# Designing a minibinder against Amycolatopsis EspC

The target was the excreted virulence factor EspC (type VII ESX diderm) from Amycolatopsis.

Target sequence: MISKHGLDVLLNDYRTAANLMDKAAATLEYASVSISSAGPEFTRISSKLINDVNDVCAAIGSAYNKLNEVTPDED

Starting binder: MALTPRLQELIDRAIKMFAEQPMPSQEELQALGEEMAESATPDQMEEVVRILDEELSEGVALFFLAVYKRHKIRKEFREDDD

In silico complex, binder last:
């Protein structure tokens, strides 16, 4: 039993979380340009981190889409 | 595989950016990467990444591949606040 306002707040919170993860991914991507200079293992580490963050962002997006299907109590 | 003139131009811009500056800004590289993502099919992007790895570095190639992949994710959710 969720109001329209409560649902809008949750949707905004999930969008905000996805945006924060996107910014984290962008930061890690930019760091990858120079991190290979620290040693060959850091290219692998960077690639894994970027993939993991993007997986989380996609999962938040999927949850957002499911939440967006909920019908609030405004009618 | 032969790339389109557009993708060749974008690769040349990347090479020029790194020739003109030790480290181009995040905003410049991100914008260029998004142009690549708008222009390249997955198969074309594999070739772009291979060329960038050879011409510049593995780190640069990783950056542009990651921007490409994230661009696909963001299109699904229509860019946050535009």
């Amino acid at each position: 039993m969720i109001s329209k306002h409560g649902l809008d707040v949750l949707l905004n919170d999930y969008r905000t979380a996805a945006n924060l993860m996107d910014k984290a991914a962008a930061t890690l991507e930019y760091a990858s340009v120079s991190i290979s200079s620290a040693g060959p293992e850091f290219t692998r580490i960077s690639s894994k981190l970027i993939n993991d963050v993007n997986d989380v962002c996609a999962a938040i997006g999927s949850a957002y889409n499911k939440l967006n299907e909920v019908t609030p109590d405004e009618d | 595989m032969a790339l389109t003139p557009r993708l060749q131009e974008l690769i040349d811009r990347a090479i020029k950016m790194f020739a003109e500056q030790p480290m181009p800004s995040q905003e410049e590289l991100q914008a260029l990467g998004e142009e690549m993502a708008e222009s390249a099919t997955p198969d074309q992007m594999e070739e772009v990444v291979r060329i960038l790895d050879e011409e510049l570095s593995e780190g640069v190639a990783l950056f542009f591949l990651a921007v490409y992949k994230r661009h696909k994710i963001r299109k699904e959710f229509r860019e946050d606040d535009d």

All structures, and all verdicts on whether a mutation helped binding, were computed rather than measured.

## Ala66 to Val

This mutation was predicted to hurt binding. The binder's Ala66, on helix 4, had rested against target Glu29 and Ile50, and with valine no reliable complex emerged. A branched side chain was probably too bulky there.

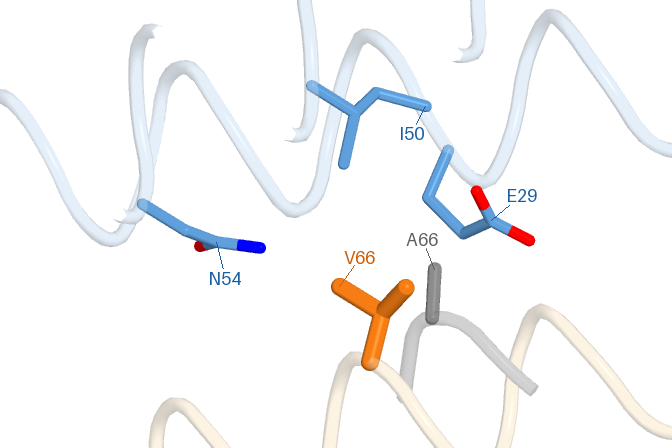
Binder Ala66 to Val near Glu29, Ile50 and Asn54, with the old side chain gray, the new one orange and target residues blue. These views use one predicted model apiece and draw its polar contacts as dashes; the text follows the consensus of the predictions, so the two can differ.

## Met23 to Leu

Given Leu23, the binder was expected to bind about as well as the parent sequence. Both hydrophobic side chains packed from this loop onto target Tyr30 and Val33, though binder Arg70 stopped packing on target Glu29. The mutation was not kept.

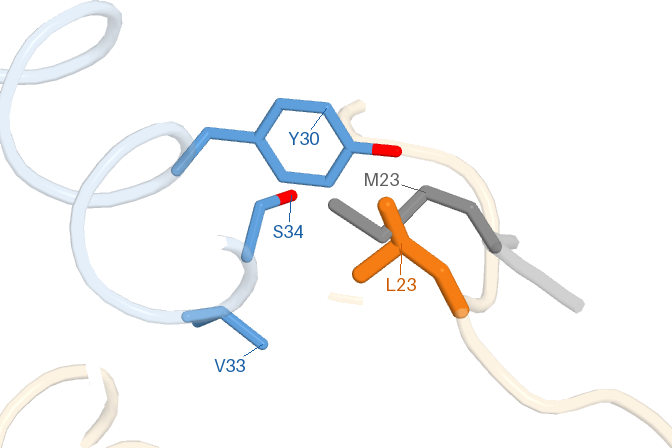
Met23 to Leu beside target Tyr30, Val33 and Ser34.

## Met23 to Gly and Gly59 to Ala

The pair brought a loss in predicted affinity, and the binder's placement became uncertain. Gly23 left no side chain to cover target Tyr30 and Val33. Ala59 added a methyl where the backbone of helix 4 had hydrogen-bonded to target Ser32. Either could have been responsible.

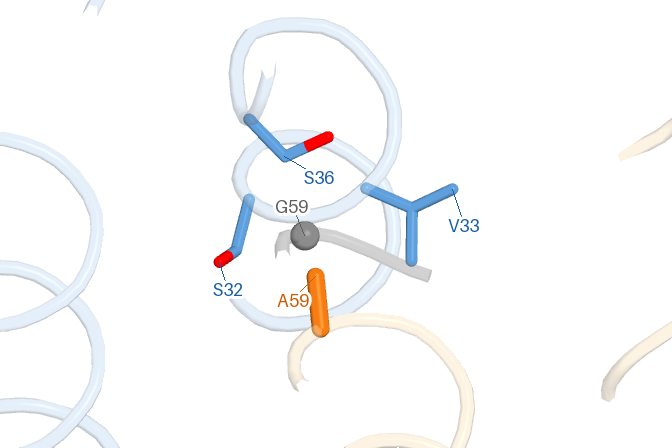
Gly59 to Ala near target Ser32, Val33 and Ser36.

## Ser25 to Thr

This swap seemed not to matter for modelled binding and was dropped. Serine and threonine both only grazed target Tyr30 from the loop, so the extra methyl apparently had little to do.

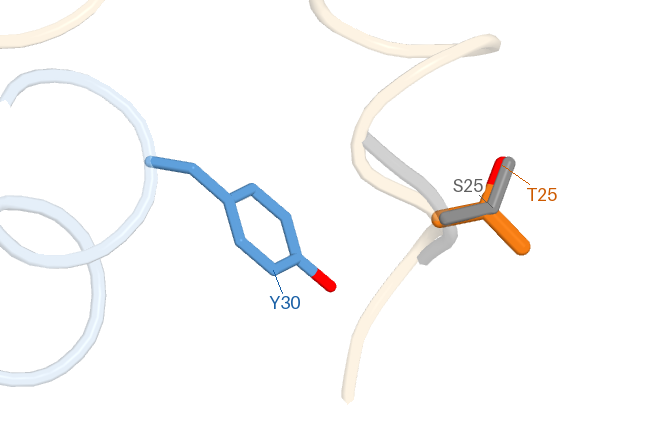
Ser25 to Thr beside target Tyr30.

## Pro24 to Tyr

With Tyr24, the binder was predicted to bind worse. Pro24 had made a backbone hydrogen bond to target Tyr30, whereas the variant had no dependable docked structure. Proline's rigidity may have held the loop in shape for that bond.

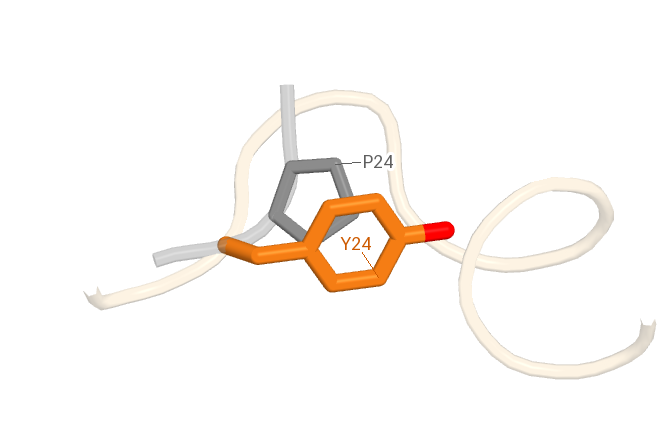
Pro24 to Tyr, with no target residue near enough to draw.

## Gly59 to Glu

Computed affinity fell below that of the parent sequence. Glycine had brought the binder's backbone within hydrogen-bonding reach of target Ser32, and glutamate gave no trustworthy pose. So close an approach probably left little room for a long, charged side chain.

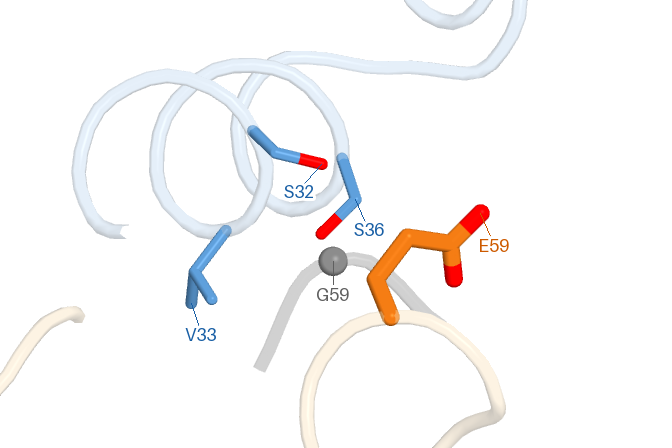
Gly59 to Glu near target Ser32, Val33 and Ser36.

## Gln26 to Ile

This mutation appeared to make no difference to predicted binding and was not retained. On helix 2, the binder's Gln26 had hydrogen-bonded to the backbone of target Ala26 and packed on Tyr30. Isoleucine gave up the bond but packed on both.

Elsewhere, binder Glu76 and Arg78 gained backbone hydrogen bonds with target Asn65, while binder Leu62 and Arg70 lost some packing. These changes may have cancelled out.

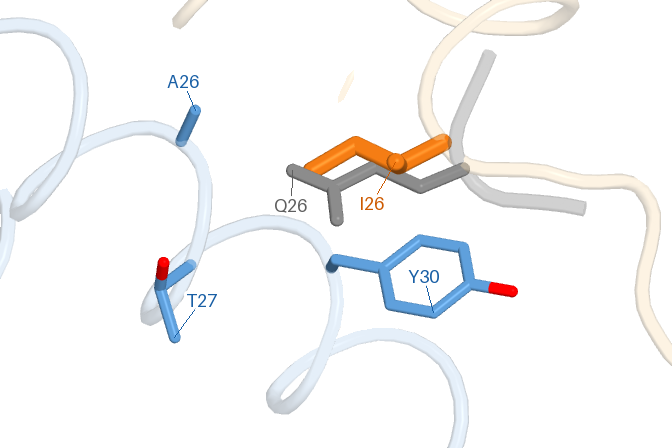
Gln26 to Ile beside target Ala26, Thr27 and Tyr30.

## Glu79 to Ile

Given Ile79, the binder was expected to bind better. Glu79, in the C-terminal tail, had made no lasting contact, whereas isoleucine packed on target Ala18. A greasy side chain can cover an exposed methyl without the cost of stripping water from a charge, which may explain the gain. This variant became the parent sequence.

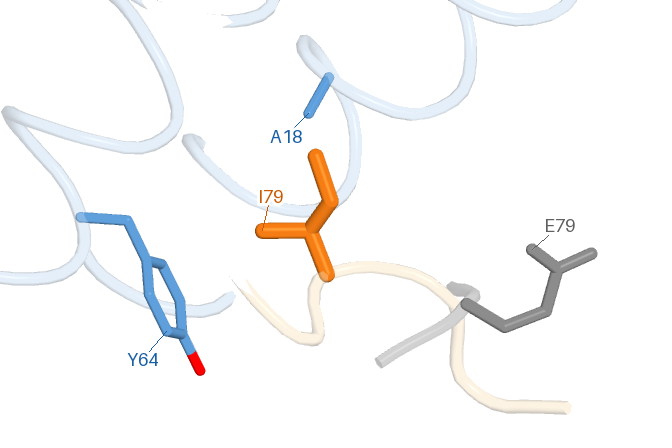
Glu79 to Ile near target Ala18 and Tyr64, with the old binder overlaid on the new pose.

## Met23 to Arg and Arg70 to Asp

These mutations caused a large loss in predicted affinity, leaving no credible complex. Arg70, on helix 4, had formed salt bridges with target Asp22 and Glu29, so aspartate would face like charges. Arg23 put a charge where methionine had covered target Tyr30 and Val33. Both looked unfavorable, but their effects could not be separated.

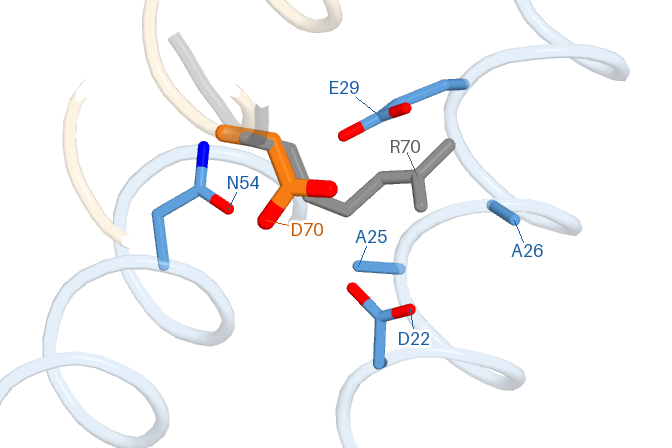
Arg70 to Asp among target Asp22, Ala25, Ala26, Glu29 and Asn54.

## Leu29 to Phe

This mutation seemed to hurt modelled binding. The binder's residue 29, on helix 2, packed on target Tyr30 before and after, but binder Leu62 lost contact with target Ser47. The larger ring may have nudged the binder, although the contacts gave no firm explanation.

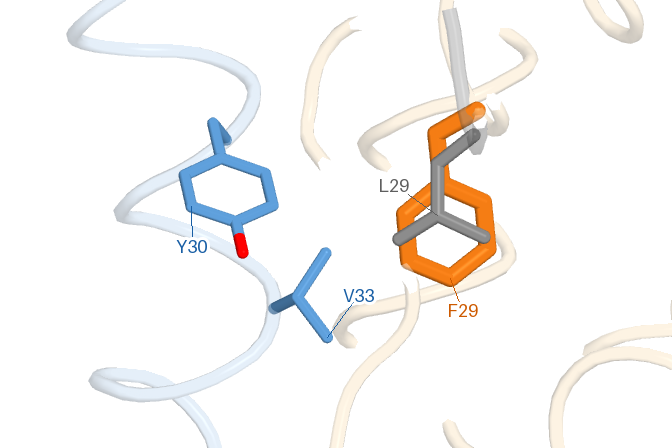
Binder Leu29 to Phe beside target Tyr30 and Val33.

## Glu58 to Ala and Phe77 to Tyr

With both mutations, the binder was predicted to bind better, and the pair was carried forward. Binder Glu58, on helix 4, had packed on target Thr43, which alanine hardly reached. In the tail, Tyr77 kept phenylalanine's packing on target Ala58, Gly61 and Ser62 but lost Asn65.

These contacts did not explain the improvement, and neither mutation was tested alone.

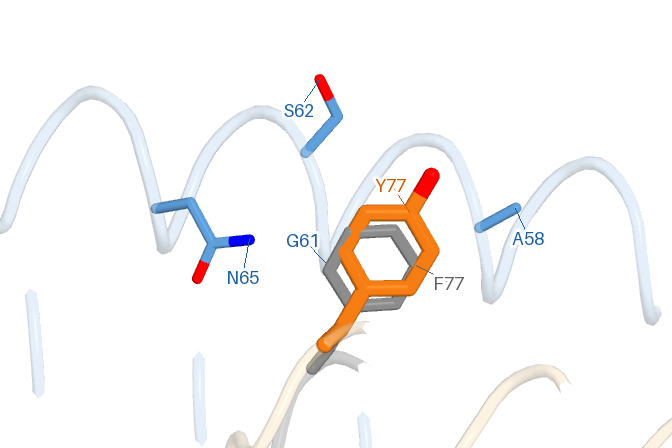
Phe77 to Tyr against target Ala58, Gly61, Ser62 and Asn65.

## Asp80 to Ile

Computed affinity rose, making this the new parent sequence. Asp80 had only brushed target Asn19, whereas isoleucine packed on target Asp22. Removing a negative charge near that aspartate, while adding packing surface, plausibly helped.

On helix 4, Gly59 regained its backbone bond to target Ser32, Val67 packed on target Glu29, and Lys69 hydrogen-bonded to target Asn51. Binder Ile79 lost a contact with target Gly61.

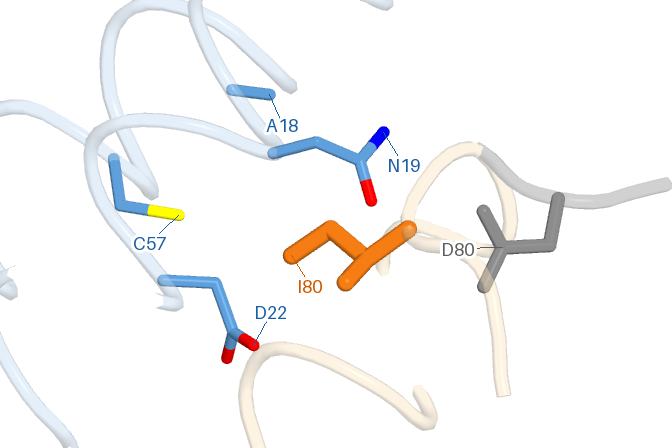
Asp80 to Ile near target Ala18, Asn19, Asp22 and Cys57, with the old binder overlaid on the new pose.

## Leu62 to Trp and Ala66 to Ile

This pair was predicted to hurt binding severely, and no convincing pose remained. Binder Leu62 had nestled against target Ser32, Ser46, Ser47 and Ile50, with Ala66 one helical turn away on target Glu29 and Ile50. Enlarging both probably overfilled the space. That fitted the Val66 result, but left tryptophan's share unknown.

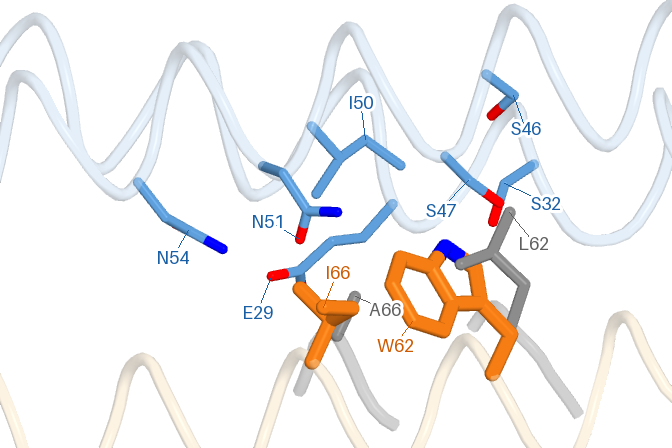
Leu62 to Trp and Ala66 to Ile among target Glu29, Ser32, Ser46, Ser47, Ile50, Asn51 and Asn54.

## Pro24 to Ala and Val67 to Ile

Given these two, the binder was expected to bind worse. Ala24 lost proline's backbone bond to target Tyr30, and Ile67 only skimmed target Glu29, where valine had packed and binder Arg70 now did.

Binder Gln26 also lost its bond to target Ala26, and binder Leu29 came off Tyr30. This suggested a loosened loop, consistent with the Tyr24 variant, though Ile67 could have contributed.

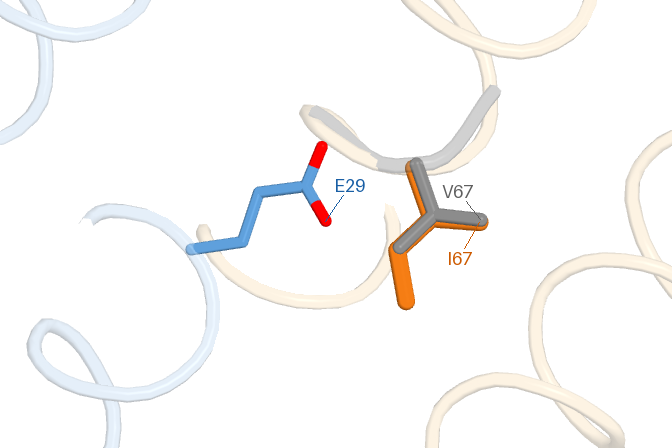
Val67 to Ile beside target Glu29.

## Met23 to Leu and Ile80 to Val

Predicted affinity dropped relative to the parent sequence. Leu23 still covered target Tyr30 and Val33, but Val80 left target Asp22 and merely brushed Asn19. Binder Arg70 gained packing on target Glu29 as Val67 lost it, and the hydrogen bonds from binder Lys69 to target Asn51 and binder Ile79 to target Asn19 disappeared.

Leu23 alone had been neutral in an earlier background, so the shorter Val80 was the likelier cause.

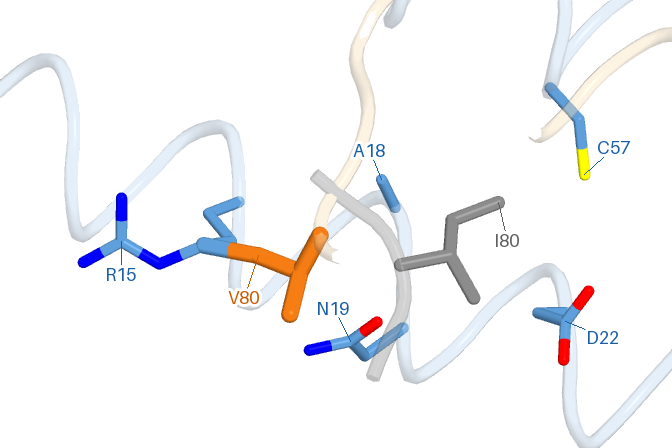
Ile80 to Val near target Arg15, Ala18, Asn19, Asp22 and Cys57.

## Ala66 to Gly

This mutation seemed not to affect modelled binding and was not adopted. Glycine made only glancing contact with target Glu29, Ile50 and Asn54. Binder Leu62 traded target Ser46 and Ile50 for Thr43, and Arg70 replaced Val67 in packing on target Glu29. Staying small at position 66 apparently mattered more than alanine's own packing.

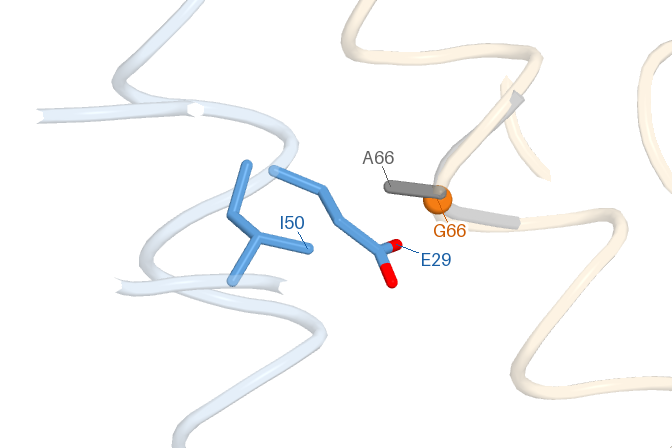
Ala66 to Gly beside target Glu29 and Ile50.

## The final design

The best design combined Glu58 to Ala, Phe77 to Tyr, Glu79 to Ile and Asp80 to Ile. It was predicted to bind far better than the starting binder, with a confidently modelled interface.

Final sequence: MALTPRLQELIDRAIKMFAEQPMPSQEELQALGEEMAESATPDQMEEVVRILDEELSAGVALFFLAVYKRHKIRKEYRIIDD

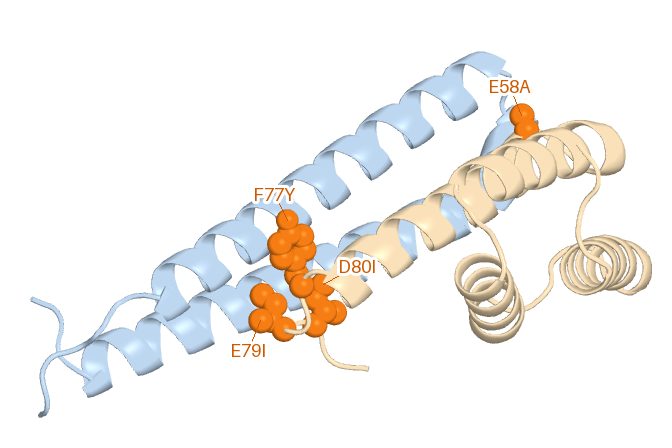
The final complex, with the target pale blue, the binder pale orange and side chains that differ from the start as orange spheres.

## What this target wants from a binder

The predictions favored hydrophobic cover for target Tyr30 and Val33, supplied by binder Phe18, Met23, Leu29 and Phe63. Leucine also served at 23, and Pro24 was best left in place.

On helix 4, they favored a close fit, with glycine at 59, leucine at 62, and alanine or glycine at 66. Positive side chains suited target Asp22 and Glu29: binder Arg70 bridged both, and Arg74 paired with Asp22.

In the tail, they favored isoleucine over acids at 79 and 80, with Ile79 on target Arg15, Ala18 and Tyr64, and Ile80 on Asp22. An aromatic ring at 77 lay over target Ala58, Gly61 and Ser62, while binder Asp81 paired with target Arg15.

The predictions argued against glutamate at binder position 59, branched bulk at 66, phenylalanine at 29 and replacing Pro24. Less certainly, since they came in pairs with other mutations, they also disfavored glycine or arginine at 23, tryptophan at 62, an acid at 70 and valine at 80.